# Fitting an antibody Fv to an anti-sigma factor antagonist

The starting design is an antibody Fv that sits with both chains against an anti-sigma factor antagonist from Spartinivicinus, possibly one domain of that protein. All structures and binding effects here come from computation, not measurement.

Target: MGQVFRVSEKHSFYLVKLHFDLDYKTSSPLMLRLNRLLADLNKDLVIDLSTVSYIDSAGLRVLLCLCKLVRGQGRQAFLMGLNSQPYGLIKLTKMAQHFHLIESVEQYYDICSALR

Starting design: VH: DVQLQESGPSLVKPSQTLSLTCSVTGDSKRRGYRSWIRKFPGNRLEYMGYVNRRGWSYYNPSLKSRISITRDTSKNQYYLDLNSVTTEDTATYYCANGAVVYWGQGTLVTVSA VL: DIVLTQSPATLSVTPGNSVSLSCRASQSGSNFLHWYQQKSHESPRLLIKFVSQRNSGIPSRFSGSGSGTDFTLSINSVETEDFGMYFCQQYYGNLYTFGGGTKLEIK

In silico complex, binder last:
Amino acid sequence: MGQVFRVSEKHSFYLVKLHFDLDYKTSSPLMLRLNRLLADLNKDLVIDLSTVSYIDSAGLRVLLCLCKLVRGQGRQAFLMGLNSQPYGLIKLTKMAQHFHLIESVEQYYDICSALR
Amino acid sequence: DVQLQESGPSLVKPSQTLSLTCSVTGDSKRRGYRSWIRKFPGNRLEYMGYVNRRGWSYYNPSLKSRISITRDTSKNQYYLDLNSVTTEDTATYYCANGAVVYWGQGTLVTVSA
Amino acid sequence: DIVLTQSPATLSVTPGNSVSLSCRASQSGSNFLHWYQQKSHESPRLLIKFVSQRNSGIPSRFSGSGSGTDFTLSINSVETEDFGMYFCQQYYGNLYTFGGGTKLEIK
């Protein structure tokens, strides 16, 4: 699948920006690619969802699995810039407590007191 | 610097709604969300929830549907509503910045018949 | 849901002695584990962030340690200004959870 995403390394975290909907078609391929990318992760992970307009239950499951994977490595994962539909699904399913939700990298620095 | 001030009634009767206001001055727009915390008699603290810049709220599940945290951006004010209070809701209520670094002075609310 | 249990509930100490305060989480959460001090009639003050990092302006007699579910705040050579309440707090899942607190009082 021609799914495009960008990885940027910052001082305290990796930034992964997604540009496609997270649904049953895109979730498994994404998980496989990110698992391999994240195998040697030594920083927190910030997933930029600001250009993702739609997620379904499969997409939500992948986000949760990524958070658990990163946490298993002693790091934390953050979801940044949720749009209305993804936010609505997380609220409806009462899953917000399973994620670290932020609006910007400035909020990450505030929560983590991290170097910029 | 950001300054936070809680205001509202000091006495509320059981079954009523407790309504408090947090007024913010010296606004730092870099921190876009505000929290409410309460301290019970006996010094136990409970984080209640927050509202972000877009008005999206996140609540402690222990408060279920009784709680509402909202904002008025034109007044730079943040509101806590806690429905159907009982004497167990007697506490000192604080507002704080989203990172819980700056706290208001707190306001004691007593729930009593 | 994470529950933070602090012990002891009250700790009496003579100034000059050292103490350790315990915070135990019901399950593993995050390293976003912080310690606050609250003196009478004051708002809480952040002492230690991220388990072991002293906040700006906090005296070196305060230190934090721990991992997993067990965390400790240590105060070497307690001073009279240190008496008050101490809370641990964890940020996880967009919420902050507080421990029940430890009261540090003069013996």

Numbering runs sequentially along each chain. Binder residues are marked VH or VL, and unmarked residues are the target's.

In CDR-H2, VH Trp56 and VH Tyr58 lie against helical Tyr87, while VH Arg54 forms a salt bridge with Glu103. CDR-L3 meets the loop around His100, and VL Phe32 and VL Phe50 cover helical Ile111 and Cys112.

## CDR-L3 and its surroundings

Round 1. What do VL K49R, G93R and N94I do together?

Result: They are predicted to weaken binding, and no reliable pose emerges. VL Asn94 hydrogen-bonds to the backbone of Ala96, Phe99 and Leu101, which an isoleucine side chain cannot do. The arginines, in the framework and CDR-L3, may also contribute.

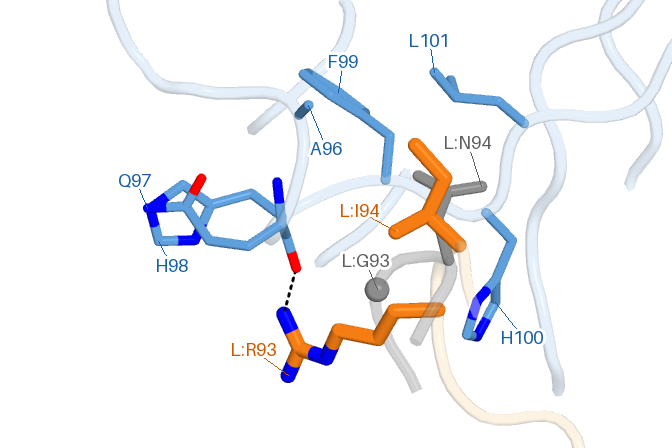
VL N94I and G93R beside Ala96 to Leu101, with old side chains gray, new ones orange and target residues blue. These views use one predicted model apiece and draw its polar contacts as dashes; some don't hold up in repeat predictions, and the text doesn't count them.

Round 2. How do VL S30V, K49Q and N94L fare?

Result: Computed binding goes down, again without a dependable pose. Position 94 loses its polar group once more, but VL Lys49, which rests on Ser113, and VL Ser30, near Gln76, change too, so the cause stays open.

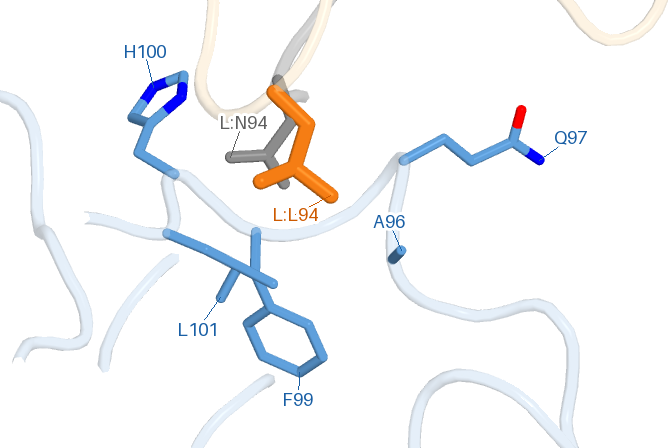
VL N94L, overlaid on the earlier pose, near Ala96, Phe99 and Leu101.

Round 3. What about VL N94S alone?

Result: This swap is predicted to strengthen binding and is kept. Serine gives up the bond to Ala96, retains those to Phe99 and Leu101, and adds a backbone-to-backbone bond with Phe99. Its small size probably lets the loops draw closer.

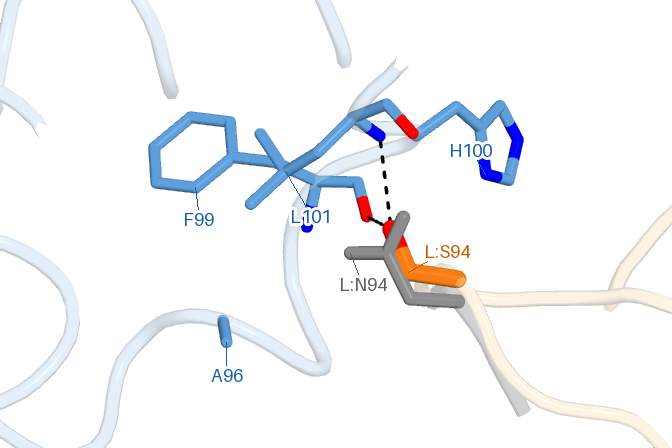
VL N94S beside Phe99, His100 and Leu101.

Round 4. What follows from VL Y92D?

Result: Computed binding falls steeply from the best design so far. VL Tyr92 lies against Arg71 and His100. Aspartate might seem a partner for arginine, but it lacks the ring's reach and surface, and the pose becomes uncertain.

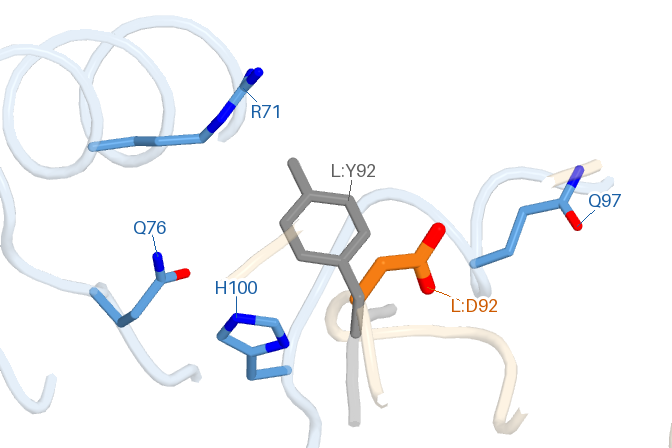
VL Y92D, overlaid on the earlier pose, near Arg71 and His100.

Round 5. And VL G93E?

Result: It is predicted to weaken binding greatly, leaving no trustworthy pose. VL Gly93 bonds to His100 through its backbone, a close approach that may leave little room for a side chain.

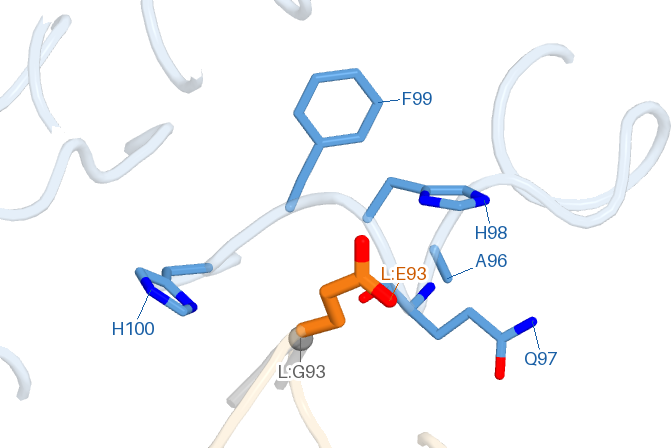
VL G93E, overlaid on the earlier pose, near Phe99 and His100.

## The Asp110 helix and the flanking loops

Round 6. How does VH A99N combine with VL F32L?

Result: Computed binding goes up sharply, and both swaps are carried forward. In CDR-H3, alanine only rests on Asp110, whereas asparagine hydrogen-bonds to its backbone. In CDR-L1, leucine keeps Gln76 and Cys112 but releases Phe78, and VL Tyr92 loses its packing on Arg71. The new bond is a plausible source of the gain, though neither swap is tested alone.

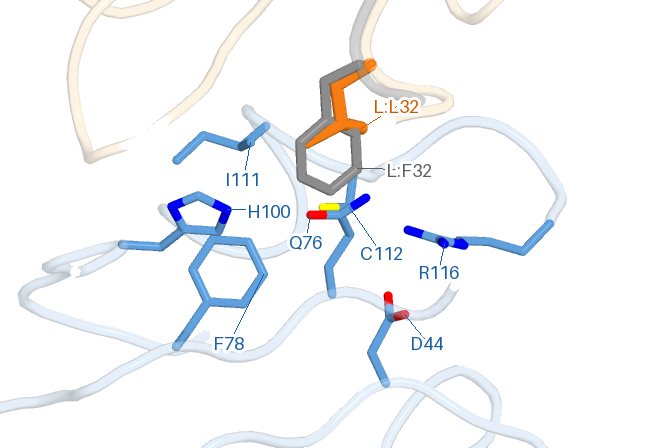
VL F32L among Gln76, Phe78, Ile111 and Cys112.

Round 7. What happens with VH R54H, VH Y58V and VL G93Q?

Result: A large drop in binding is predicted, with no settled pose. Histidine is poorly suited to replace arginine's salt bridge to Glu103 and bond to the Leu82 backbone. Valine lacks the ring that covers Tyr87 and Leu101, and glutamine may crowd His100. Any of these could matter.

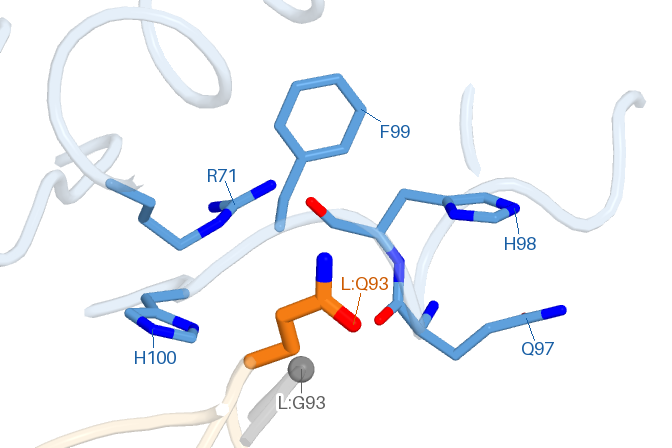
VL G93Q, overlaid on the earlier pose, near Gln97 and His100.

Round 8. What does VL Y92D do in the current design?

Result: Computed binding again goes far down, and no clear pose forms. VL Tyr92 now only grazes Arg71, Gln97 and His100, so lost contacts hardly explain it. The ring may support CDR-L3, or the charge may be unwelcome.

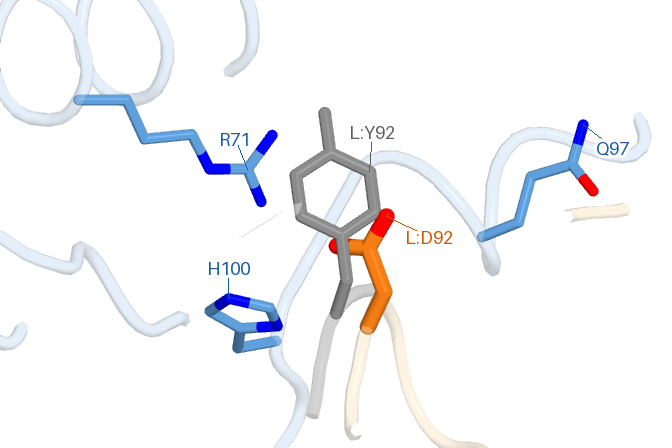
VL Y92D near Arg71, Gln97 and His100.

Round 9. How do VH Y33W and VL Y91I fare together?

Result: The pair is predicted to weaken binding. In CDR-H1, tryptophan keeps Gln107 and reaches Ile111. Isoleucine, however, loses the tyrosine's hold on His100 and Ile111, and VL Ser94 drops its bond to Leu101. Gains elsewhere, including a salt bridge from VH Arg53 to Asp110, apparently do not compensate.

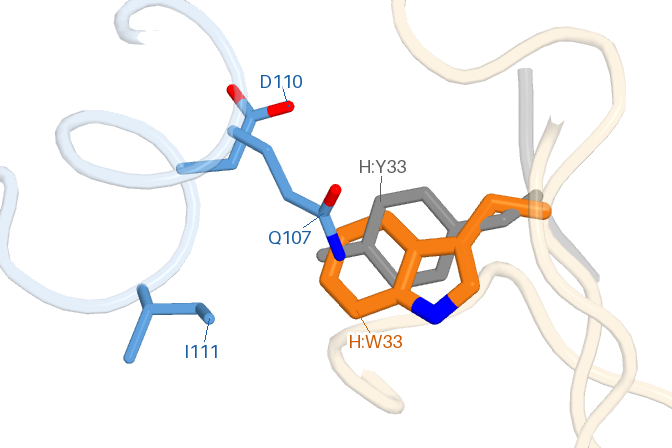
VH Y33W beside Gln107, Asp110 and Ile111.

Round 10. What is the effect of VH N99D?

Result: Computed binding goes down. Aspartate has nearly asparagine's shape but cannot donate the hydrogen bond to the Asp110 backbone. It also sets one negative charge beside another, which probably adds repulsion.

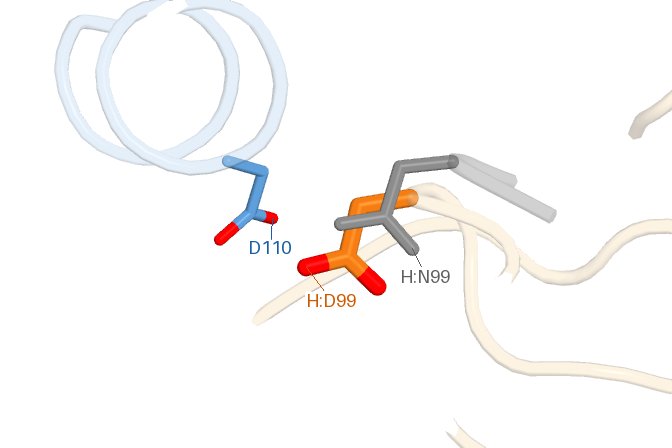
VH N99D next to Asp110.

## CDR-H2 and the wider interface

Round 11. What comes of VH Y33F, VH W56E and VL S94Q?

Result: These are predicted to weaken binding. The pose moves, and phenylalanine meets Asp110 instead of Gln107. Glutamate replaces none of VH Trp56's packing on Leu82, Ser84 and Tyr87, while glutamine loses the bonds to Phe99 and Leu101. Disturbing both anchors probably explains the movement.

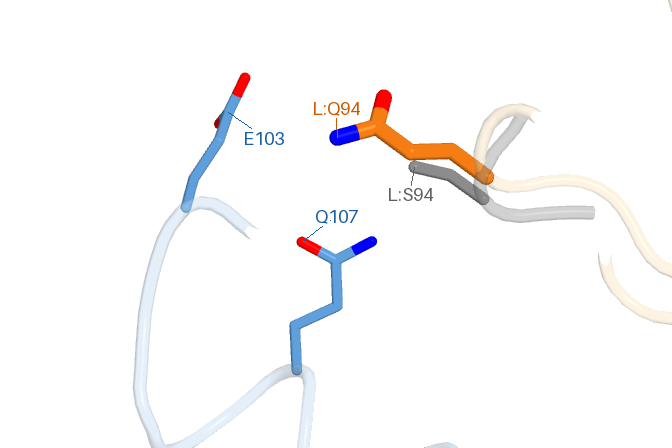
VL S94Q near Glu103 and Gln107, with the old binder overlaid on the new pose.

Round 12. What about VH Y58W with VL G29H and G93N?

Result: Computed binding declines. Histidine bonds to the backbone of Gln97 and asparagine to that of Leu101, but the Fv is displaced. Tryptophan finds no lasting contact where tyrosine covered Tyr87 and Leu101, and VH Arg54 loses Leu82 and Glu103. The new bonds seem to cost more than they bring.

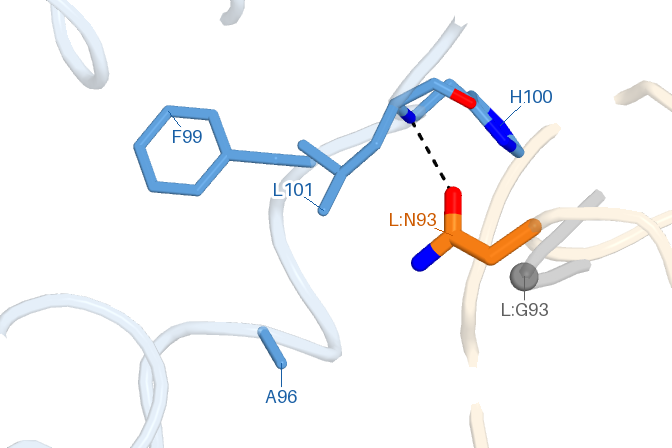
VL G93N near His100 and Leu101, with the old binder overlaid on the new pose.

Round 13. How do VH Y50F, VH R53L and VL F50G perform?

Result: The set is predicted to weaken binding. The original VH residues only brush the target, whereas VL Phe50 in CDR-L2 covers Ile111 and Cys112. Glycine leaves that patch, the likeliest cause. The pose also changes, and VH Asn99 loses its bond to Asp110.

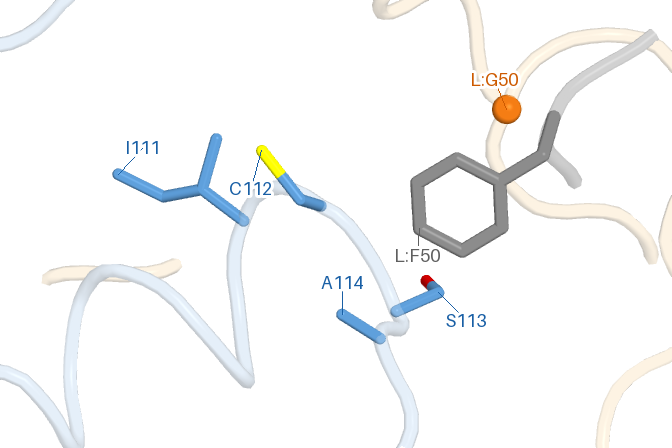
VL F50G beside Ile111 and Cys112.

## CDR-H1 and CDR-L1

Round 14. What does VH Y33W do by itself?

Result: Computed binding goes up, and the swap stays. The larger ring extends from Gln107 across Asp110 and Ile111, covering more of the helix. This points to VL Y91I as the liability in round 9.

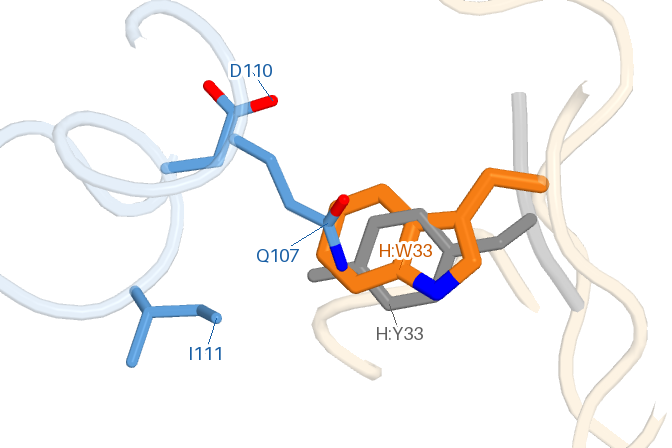
VH Y33W against Gln107, Asp110 and Ile111.

Round 15. What follows from VH G32T, VH Y50W and VL N31R?

Result: Together they are predicted to strengthen binding and are kept. Where asparagine skimmed Gln76, arginine forms a salt bridge with Asp44 on a strand. Threonine only grazes Asp110, and the new tryptophan has no persistent target contact. VH Trp33 gains a hydrogen bond to Asp110, and CDR-L1 gains bonds to Gly74 and Gln76, although packing on Leu115 is lost. The salt bridge may help, but the swaps are not separated.

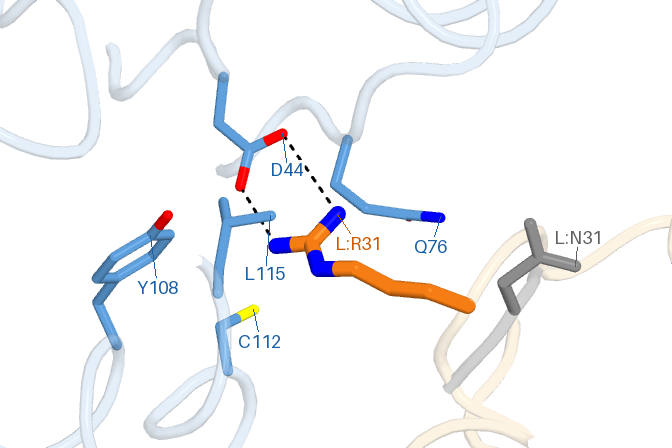
VL N31R near Asp44 and Gln76.

## What the target wants

The best design overall carries VH G32T, Y33W, Y50W and A99N with VL N31R, F32L and N94S. It has a confidently modelled interface and is predicted to bind far more strongly than the start.

Final design: VH: DVQLQESGPSLVKPSQTLSLTCSVTGDSKRRTWRSWIRKFPGNRLEYMGWVNRRGWSYYNPSLKSRISITRDTSKNQYYLDLNSVTTEDTATYYCANGNVVYWGQGTLVTVSA VL: DIVLTQSPATLSVTPGNSVSLSCRASQSGSRLLHWYQQKSHESPRLLIKFVSQRNSGIPSRFSGSGSGTDFTLSINSVETEDFGMYFCQQYYGSLYTFGGGTKLEIK

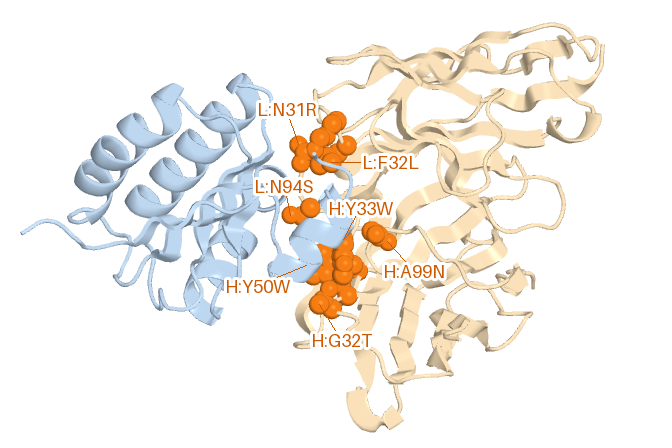
The final complex, with the target pale blue, the binder pale orange and changed side chains as orange spheres.

The predictions favor a small polar residue at VL 94 against the backbone of Phe99 and Leu101, with glycine at VL 93 and tyrosines at VL 91 and 92. Along the Asp110 helix, they favor tryptophan at VH 33 and a neutral hydrogen-bond donor at VH 99.

With support only from combined swaps, they also favor VH Trp56 and VH Tyr58 around Tyr87 and Ala96, VL Leu32 and VL Phe50 over Ile111 and Cys112, and arginines at VH 54 and VL 31 facing Glu103 and Asp44.

The clearest things to avoid are acidic side chains at VL 92, VL 93 and VH 99. Stripping rings from the packed patches, or placing bulky side chains at VL 93 or 94, also accompanies weaker predicted binding.